# Fitting a nanobody to a TRASH domain protein

A proline sits just after two consecutive cysteines, in a loop of a TRASH domain-containing protein from an Armatimonadota bacterium. That protein is our target, and the binder is a nanobody. Every structure here is modeled, so read each effect on binding as a prediction, not a measurement.

Target: MSKRWGILAGGLALLGVAFAHAEAPKKAICPVRGAKFEVKASSPFINVNGKPVYFCCPGCPAAFAKNPEKYLAAAKVDVGKCPVEKGAIKKLDPNLRAIVNNELFYFCCAGCPEAFAKAPQKYVQQLADPVSGKKFKPTAQSPRSTVGKQLFLFQNASCKAAFDEEPAKFTKLSEPKPASR

Starting nanobody, numbered sequentially: QVQLQESGGGLVQAGGSLRLSCAASEHIFSILYMGWFRQAPGKEREFVAAILWSEGNTYYADSVKGRFTISRDNAKRTQYLQMSSLKPEDTAVYYCAASDRRRRGAGGYLFPYWGQGTQVTVSS

The two are predicted to dock like this:
Amino acid sequence: MSKRWGILAGGLALLGVAFAHAEAPKKAICPVRGAKFEVKASSPFINVNGKPVYFCCPGCPAAFAKNPEKYLAAAKVDVGKCPVEKGAIKKLDPNLRAIVNNELFYFCCAGCPEAFAKAPQKYVQQLADPVSGKKFKPTAQSPRSTVGKQLFLFQNASCKAAFDEEPAKFTKLSEPKPASR
Amino acid sequence: QVQLQESGGGLVQAGGSLRLSCAASEHIFSILYMGWFRQAPGKEREFVAAILWSEGNTYYADSVKGRFTISRDNAKRTQYLQMSSLKPEDTAVYYCAASDRRRRGAGGYLFPYWGQGTQVTVSS
Repeated sequence: MSKRWGILAGGLALLGVAFAHAEAPKKAICPVRGAKFEVKASSPFINVNGKPVYFCCPGCPAAFAKNPEKYLAAAKVDVGKCPVEKGAIKKLDPNLRAIVNNELFYFCCAGCPEAFAKAPQKYVQQLADPVSGKKFKPTAQSPRSTVGKQLFLFQNASCKAAFDEEPAKFTKLSEPKPASR
Repeated sequence: QVQLQESGGGLVQAGGSLRLSCAASEHIFSILYMGWFRQAPGKEREFVAAILWSEGNTYYADSVKGRFTISRDNAKRTQYLQMSSLKPEDTAVYYCAASDRRRRGAGGYLFPYWGQGTQVTVSS
């Protein structure tokens, strides 16, 4: 009898026990409100280093987005390891952060954000295309665009073309710019 | 192309009422939330209220609880914000916002659709 132990738990494989195949948590603590709540399919979330951070209400992500480091630190959220060097992230530094396809990524070292931005396909298993919403495995040939400091990779050239016609439609990470309206 | 269209703003005396409306175009294929944000001059935009479109659950900022009521008409694809007991502090541009079930891949919290805003002024 072959068993797939823990392969899916944050990308790790565990021999003997496969309990890391659990669904989304039943309860969470909102990093903005500090309140324990039941996670539902409608619950808002932001991915941070590939893991969802859930919020209790639709207004919380907007508050969070204004200062993500403040809320992640106050709630003692474990963002995991640096995607590039795999080192521990001791301090959430806004200068050691990247936004790719509307997800937050934090890093352990000064060179890591640039290394990640040059070749995100080396460090992430999948992204969601900002136009189609479909998940895909990024490659070196994945079409891409930049809006300000945000990077967007696409599953194909058609999605990139649609994005480029109206980037503001697809780039709003909880805090749209006043001029983008 | 207009995706969210607000109406109902204006000037009102303190203690008065206003009702804002916002209709969503068919381009927002699968509405998850609709809601309202506001921004006063020199201040950051803040959350006001939201409604979970299919289920009807409502959410309010603490500063407006008991005074504002959000509702929707599913057939008209329109949300409403009934504002009562208005205070000068409620003076702001009010923005309609919507989220789409299809954008949950990066985070279901995102409000990728915004209206142009409608001014609400509450005089003392």

The proline is target P58, and the nanobody begins with Y33, F47, A50, Y59 and F111 gathered around it. Each round makes substitutions in the reference, meaning the best design so far, and is judged against it. Target residues are marked as such; all others are the nanobody's.

## Round 1

Q: Y33 in CDR1 hydrogen-bonds to the backbone of target S42 and rests on target P58. In CDR3, R103 has no steady partner, and G108 pairs its backbone with that of target F45. What do Y33F, R103S and G108D do?

A: The variant comes out behind in the prediction, with no reliable pose. Phenylalanine lacks tyrosine's hydrogen-bonding hydroxyl, a plausible cost, though any of the three could be responsible.

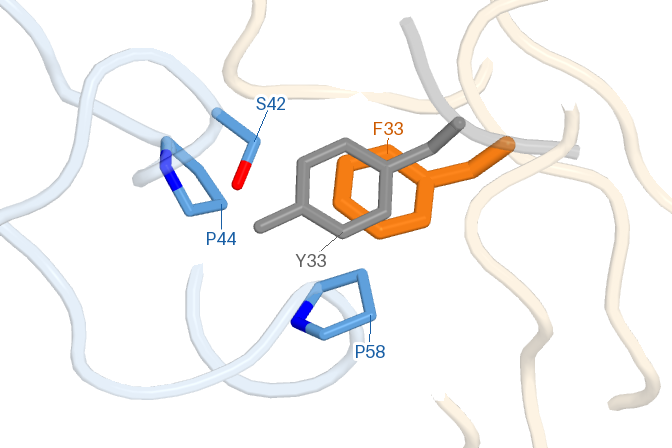
Y33F near target S42, P44 and P58, with the old side chain gray, the new one orange and target residues blue. Throughout, dashed lines are the polar contacts of just the one model drawn; the text goes by what most predictions agree on, which may be fewer bonds.

## Round 2

Q: L32 in CDR1 leans on target S42, R103 has no regular contact, and G107 in CDR3 grazes target F45. How do L32H, R103Y and G107L fare?

A: Predicted affinity decreases. The model cannot place the nanobody confidently, so contacts offer no explanation. Leucine may be too bulky for position 107, but it is not tested alone.

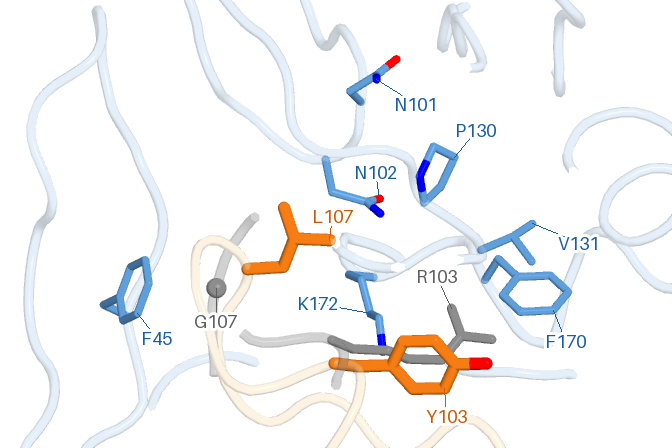
G107L and R103Y with target F45, N102, P130, V131 and K172.

## Round 3

Q: Y33 bridges target S42 and P58. In CDR3, R104 hydrogen-bonds to the backbone of target A41 and S43 and lies against target F45, while P112 skims target K172. What about Y33V, R104S and P112D?

A: This design is predicted to bind far more weakly, and no dependable pose emerges. Valine and serine are probably too short to reach the backbone their predecessors held.

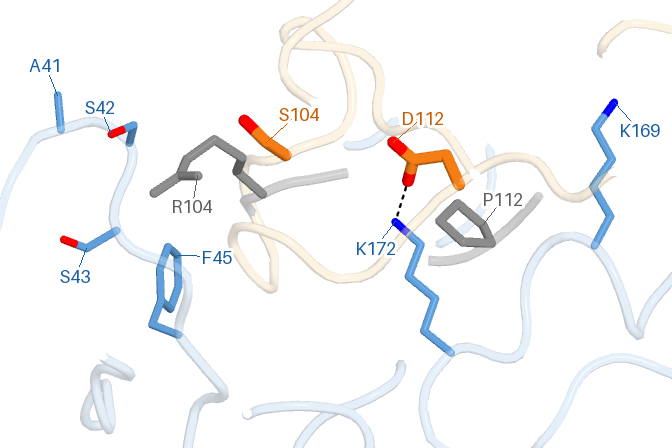
R104S and P112D with target A41, S43, F45 and K172.

## Round 4

Q: Within CDR3, A106 touches target N102, Y109 sits against target I46 and P61, and P112 just reaches target K172. What happens with A106S, Y109F and P112E?

A: Predicted affinity increases, and this becomes the reference. S106 hydrogen-bonds to target K172, and E112 forms a salt bridge with the same lysine. F109 lies on target P44, and Y113 picks up target K169. Giving a positive side chain polar and acidic partners likely helps, though the three substitutions share the credit.

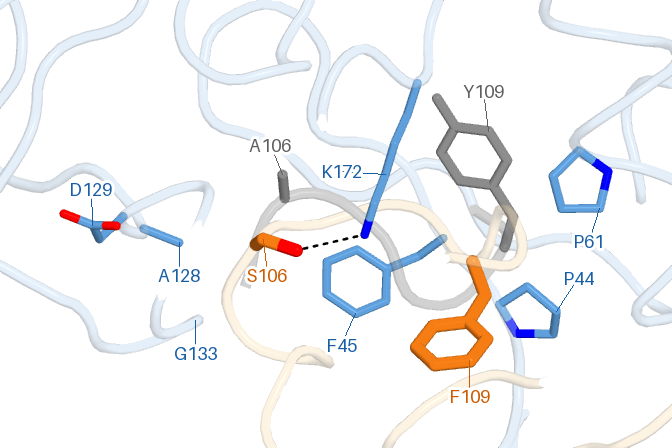
Y109F and A106S with target P44, F45, P61 and K172.

## Round 5

Q: Y59 in CDR2 covers target C57 and P58, and Y113 in CDR3 rests on target K169. Where do Y59M and Y113W lead?

A: The pair is computed to be strongly unfavorable. M59 keeps the same partners, but W113 finds no steady contact and R104 leaves target F45. S106 gains hydrogen bonds to the backbone of target N47 and N102, so the contacts do not readily explain so large a drop.

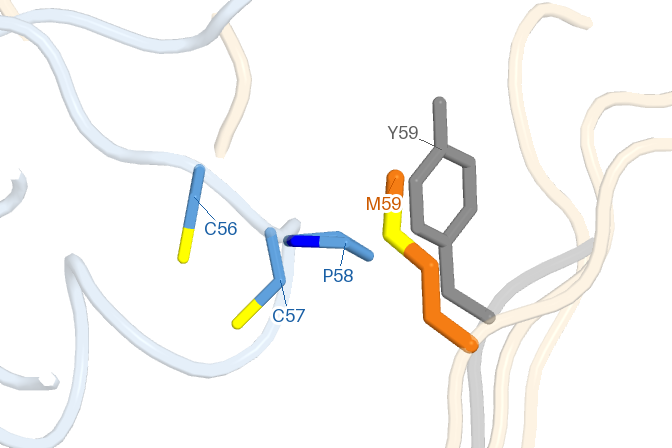
Y59M beside target C56, C57 and P58.

## Round 6

Q: Y33 holds target S42 and P58, G108 now only brushes target F45 and K172, and L110 in CDR3 contacts target P61 and K172. What is the effect of Y33N, G108V and L110V?

A: The design comes out far behind in the prediction, without a trustworthy pose. Losing the tyrosine ring is one suspect. Another is that valines, which branch close to the backbone, restrict the shapes CDR3 can take.

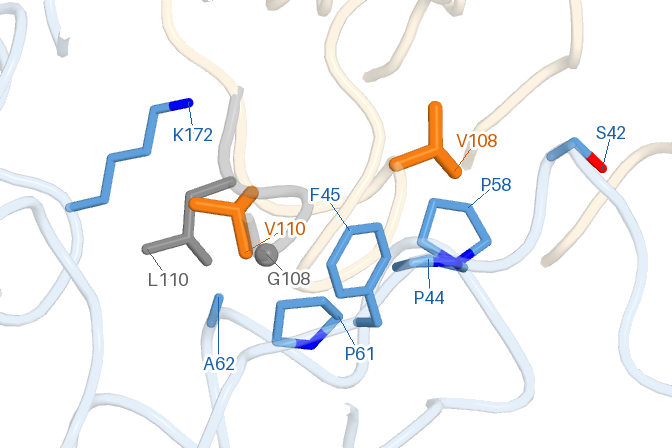
L110V and G108V laid onto the earlier design's pose, near target F45, P58, P61 and K172.

## Round 7

Q: Y59 lies over target C57 and P58, and F111 in CDR3 also meets that proline. How does the interface respond to Y59H and F111Y?

A: Weaker binding is predicted. H59 retains both partners, while Y111 hardly reaches target P58. Both new rings are more polar, which may suit this nonpolar patch less well.

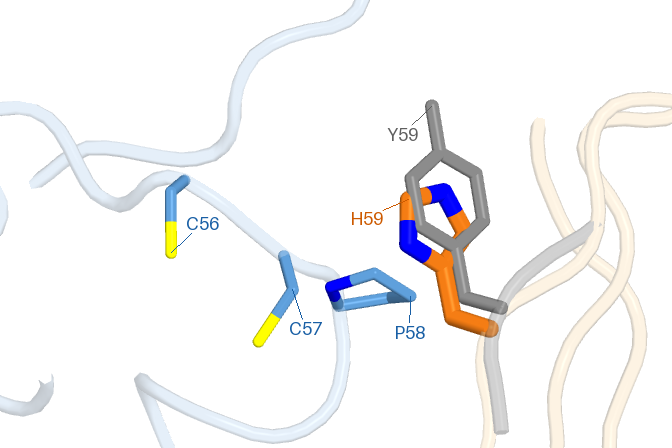
Y59H beside target C56, C57 and P58.

## Round 8

Q: L52 in CDR2 touches target S42. R103 now hydrogen-bonds to the backbone of target P130 and V131 and leans on target F170. R104 bonds to target A41 and S43 and contacts target S42 and F45. What follows from L52S, R103K and R104W?

A: Predicted affinity decreases sharply, and the pose is uncertain. Lysine keeps arginine's charge but has fewer hydrogen-bond donors, and tryptophan may crowd the target loop. Neither effect can be separated from shortening L52.

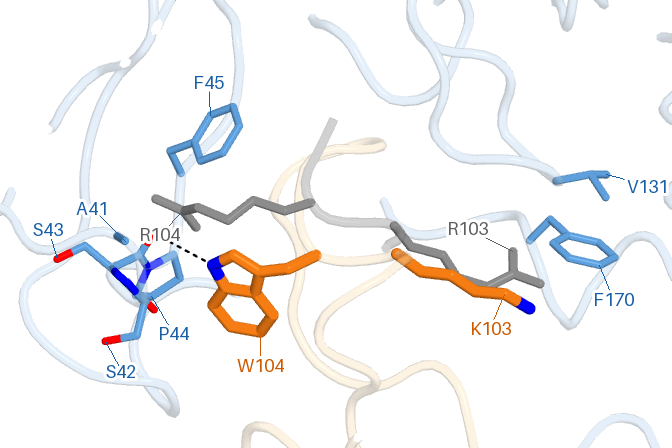
R104W and R103K with target A41, S43, F45, V131 and F170.

## Round 9

Q: R104 hydrogen-bonds to the backbone of target A41 and S43 and presses on target S42 and F45. What does R104H do alone?

A: It is predicted to bind more tightly, and H104 joins the reference. Histidine keeps the bonds to target A41 and S43, though the packing fades and R103 ends up near the like charge of target K169. A compact ring may make those bonds with less flexibility to give up than arginine.

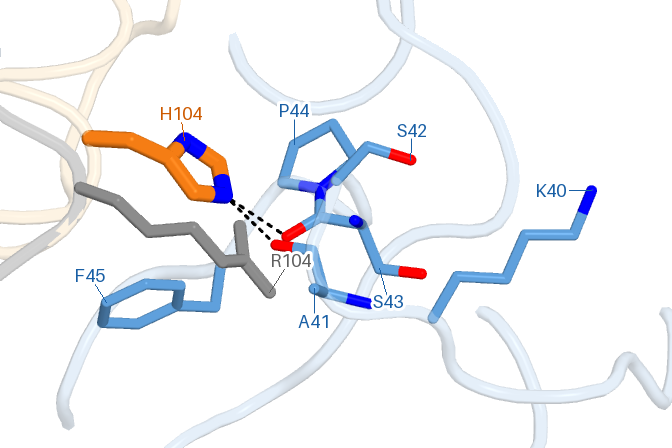
R104H beside target A41, S42, S43 and F45.

## Round 10

Q: Y59 contacts target C57 and P58, G105 in CDR3 lightly touches target F45, A128 and G133, and Y113 meets target K169. How do Y59M, G105T and Y113F compare?

A: Together they are computed to be unfavorable. M59 and F113 keep their partners. T105 fits against target A128 and G133 and hydrogen-bonds to target K172, while S106 moves from that lysine to target N47. G108 loses its backbone bond to target F45, and F109 leaves target P61. The loop's rearrangement may cost more than it gains.

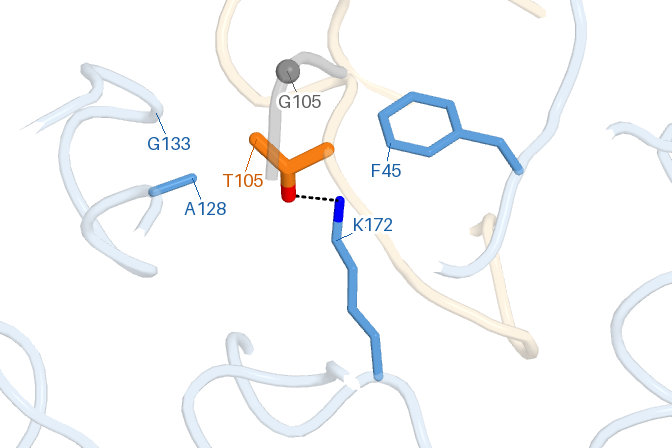
G105T with target F45, A128, G133 and K172.

## Round 11

Q: In this reference L110 rests on target P58, and E112 contacts target K169 and forms a salt bridge with target K172. What comes of L110F and E112A?

A: Predicted affinity decreases. F110 reaches target P44, P61 and K172, but A112 cannot form the salt bridge. R103 also loses target V131, and H104 its bond to target A41. These polar losses plausibly outweigh the added packing.

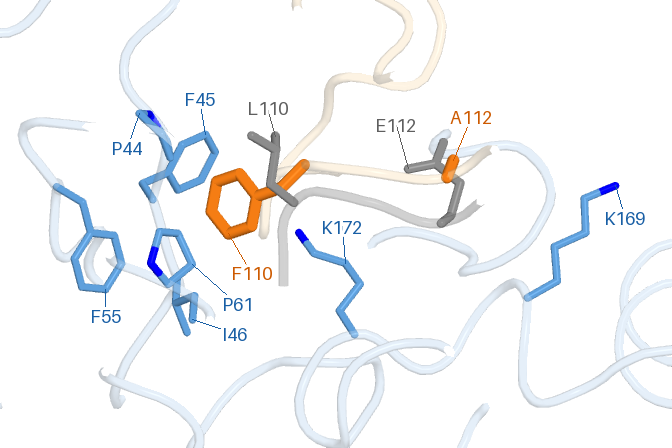
L110F and E112A with target P44, P61, K169 and K172.

## Round 12

Q: Y33 engages target S42 and P58, H104 bonds to target A41 and S43, and G107 skims target F45 and K172. What do Y33R, H104Y and G107S bring?

A: Much weaker binding is predicted, with no convincing placement. Both residues that grip the target backbone from A41 to S43 change at once, which may undo that hold.

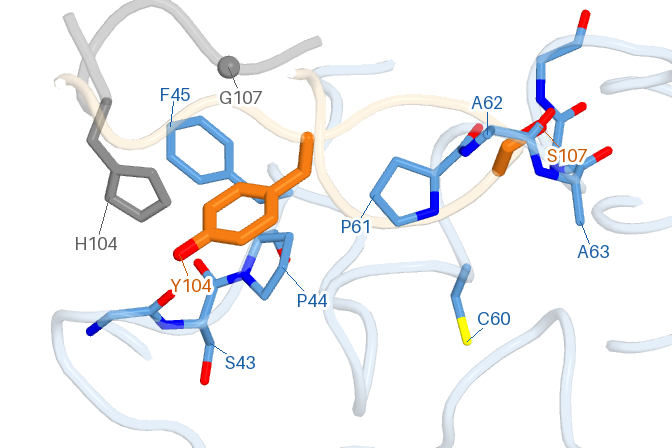
H104Y and G107S laid onto the earlier design's pose, near target S42, S43, F45 and P61.

## Round 13

Q: Y33 hydrogen-bonds to the backbone of target S42 and lies against target P58. What does Y33D do by itself?

A: It comes out far behind in the prediction, and the model finds no reliable pose. Here the loss belongs to one position. Aspartate is short, charged and ringless, so it probably can do neither of tyrosine's jobs. That fits the variants carrying F, V, N or R here, none of which holds a pose.

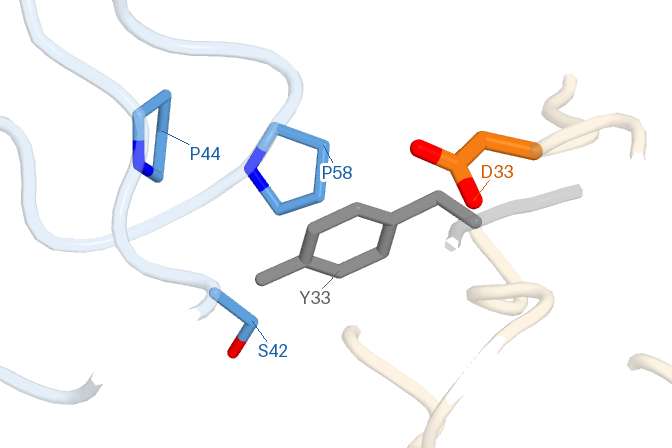
Y33D near target S42, P44 and P58.

## Round 14

Q: G108 shares a backbone hydrogen bond with target F45, and E112 touches target K169 and pairs with target K172. How do G108S and E112D fare?

A: Predicted affinity is about the same, and the reference stands. D112 preserves the salt bridge, but S108 only grazes target F45 and K172. H104 and F109 gain packing, while R103 loses some and S106 drops its bond to target K172. The changes appear to cancel.

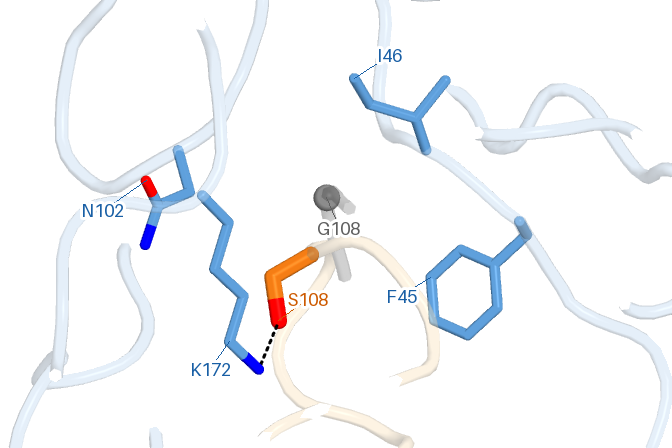
G108S with target F45, I46, N102 and K172.

## Round 15

Q: G107 makes slight contact with target F45 and K172, and L110 sits on target P58. What happens with G107A and L110F?

A: The pair comes out ahead in the prediction and becomes the reference. The pose shifts, and F110 settles against target N102, K172 and L173. The backbones of S106 and A107 hydrogen-bond to target N47, and that of F109 pairs with target F45. H104 gains packing on target F45, while F47 leaves target P58 and R103 eases away from target K169.

Alanine may steady the loop while phenylalanine fills a new spot. L110F also appears in round 11's weaker prediction, so its value seems to depend on its company.

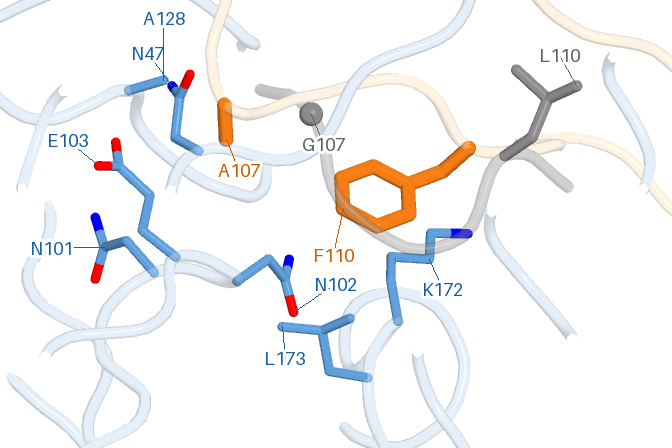
L110F and G107A with target N47, N102, K172 and L173.

## Round 16

Q: H104 bonds to target A41 and S43 and touches target F45. A107's backbone bonds to target N47. F109 contacts target P44, P58 and P61 and pairs its backbone with target F45. What about H104Y, A107P and F109A?

A: The set is computed to be highly unfavorable. In a shifted pose, Y104 bonds to target A41 and S42, and P107 lies against target F45, N47 and E103. A109 merely brushes target K172, and the backbone bonds from positions 106 and 107 to target N47 disappear. Likely costs are the missing phenyl ring and proline's lack of a backbone NH.

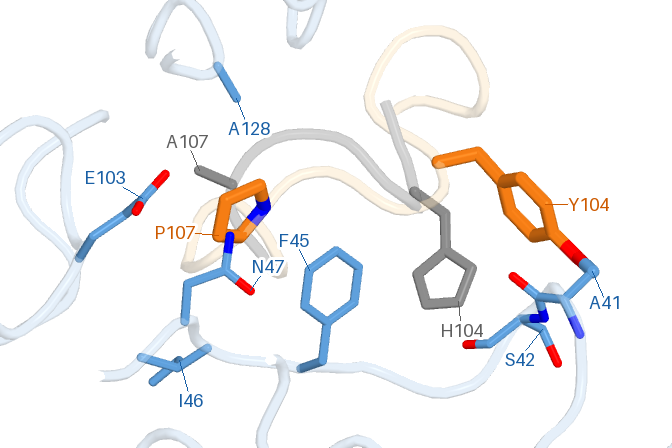
A107P and H104Y with target A41, S42, F45, N47 and E103.

## Round 17

Q: F110 lies against target N102, K172 and L173, and F111 against target P58. What is the effect of F110D and F111P?

A: Predicted affinity decreases steeply, and no credible pose remains. Removing both rings probably strips away important packing, and proline may also distort the loop.

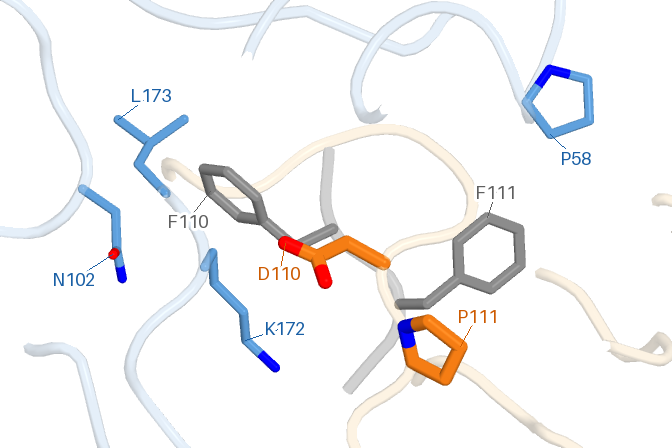
F110D and F111P with target P58, N102, K172 and L173.

## What this target wants

The best design is that of round 15, which is confidently modeled and predicted to bind far more tightly than the start. It carries R104H, A106S, G107A, Y109F, L110F and P112E, all in CDR3.

Final nanobody: QVQLQESGGGLVQAGGSLRLSCAASEHIFSILYMGWFRQAPGKEREFVAAILWSEGNTYYADSVKGRFTISRDNAKRTQYLQMSSLKPEDTAVYYCAASDRRRHGSAGFFFEYWGQGTQVTVSS

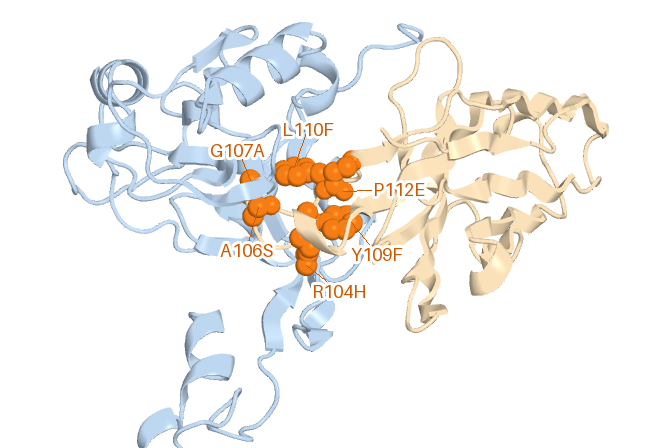
The whole final complex, with the target pale blue, the nanobody pale orange and side chains that differ from the start as orange spheres.

The predictions favor aromatic rings around target P58, supplied by Y33, Y59, F109 and F111, with another at 110 facing target N102, K172 and L173. They also favor side chains that hydrogen-bond to the target's backbone: Y33 to S42, H104 to A41 and S43, and R103 to P130 and V131. Tyrosine at 33 and histidine over arginine at 104 have the clearest support, each resting on a single substitution.

From 105 to 108, the favored residues are small, likely letting the CDR3 backbone approach target F45, N47 and K135. An acid at 112 accompanies a predicted gain, although its salt bridge to target K172 is not prominent in the final interface. There, framework E44 and D62 form salt bridges with target K66 and R33, but neither position is varied.

The predictions argue against replacing Y33. More tentatively, because these substitutions come in groups, they disfavor replacing Y59, removing the rings from 109 to 111, and putting bulky residues or proline into the short stretch from 105 to 108.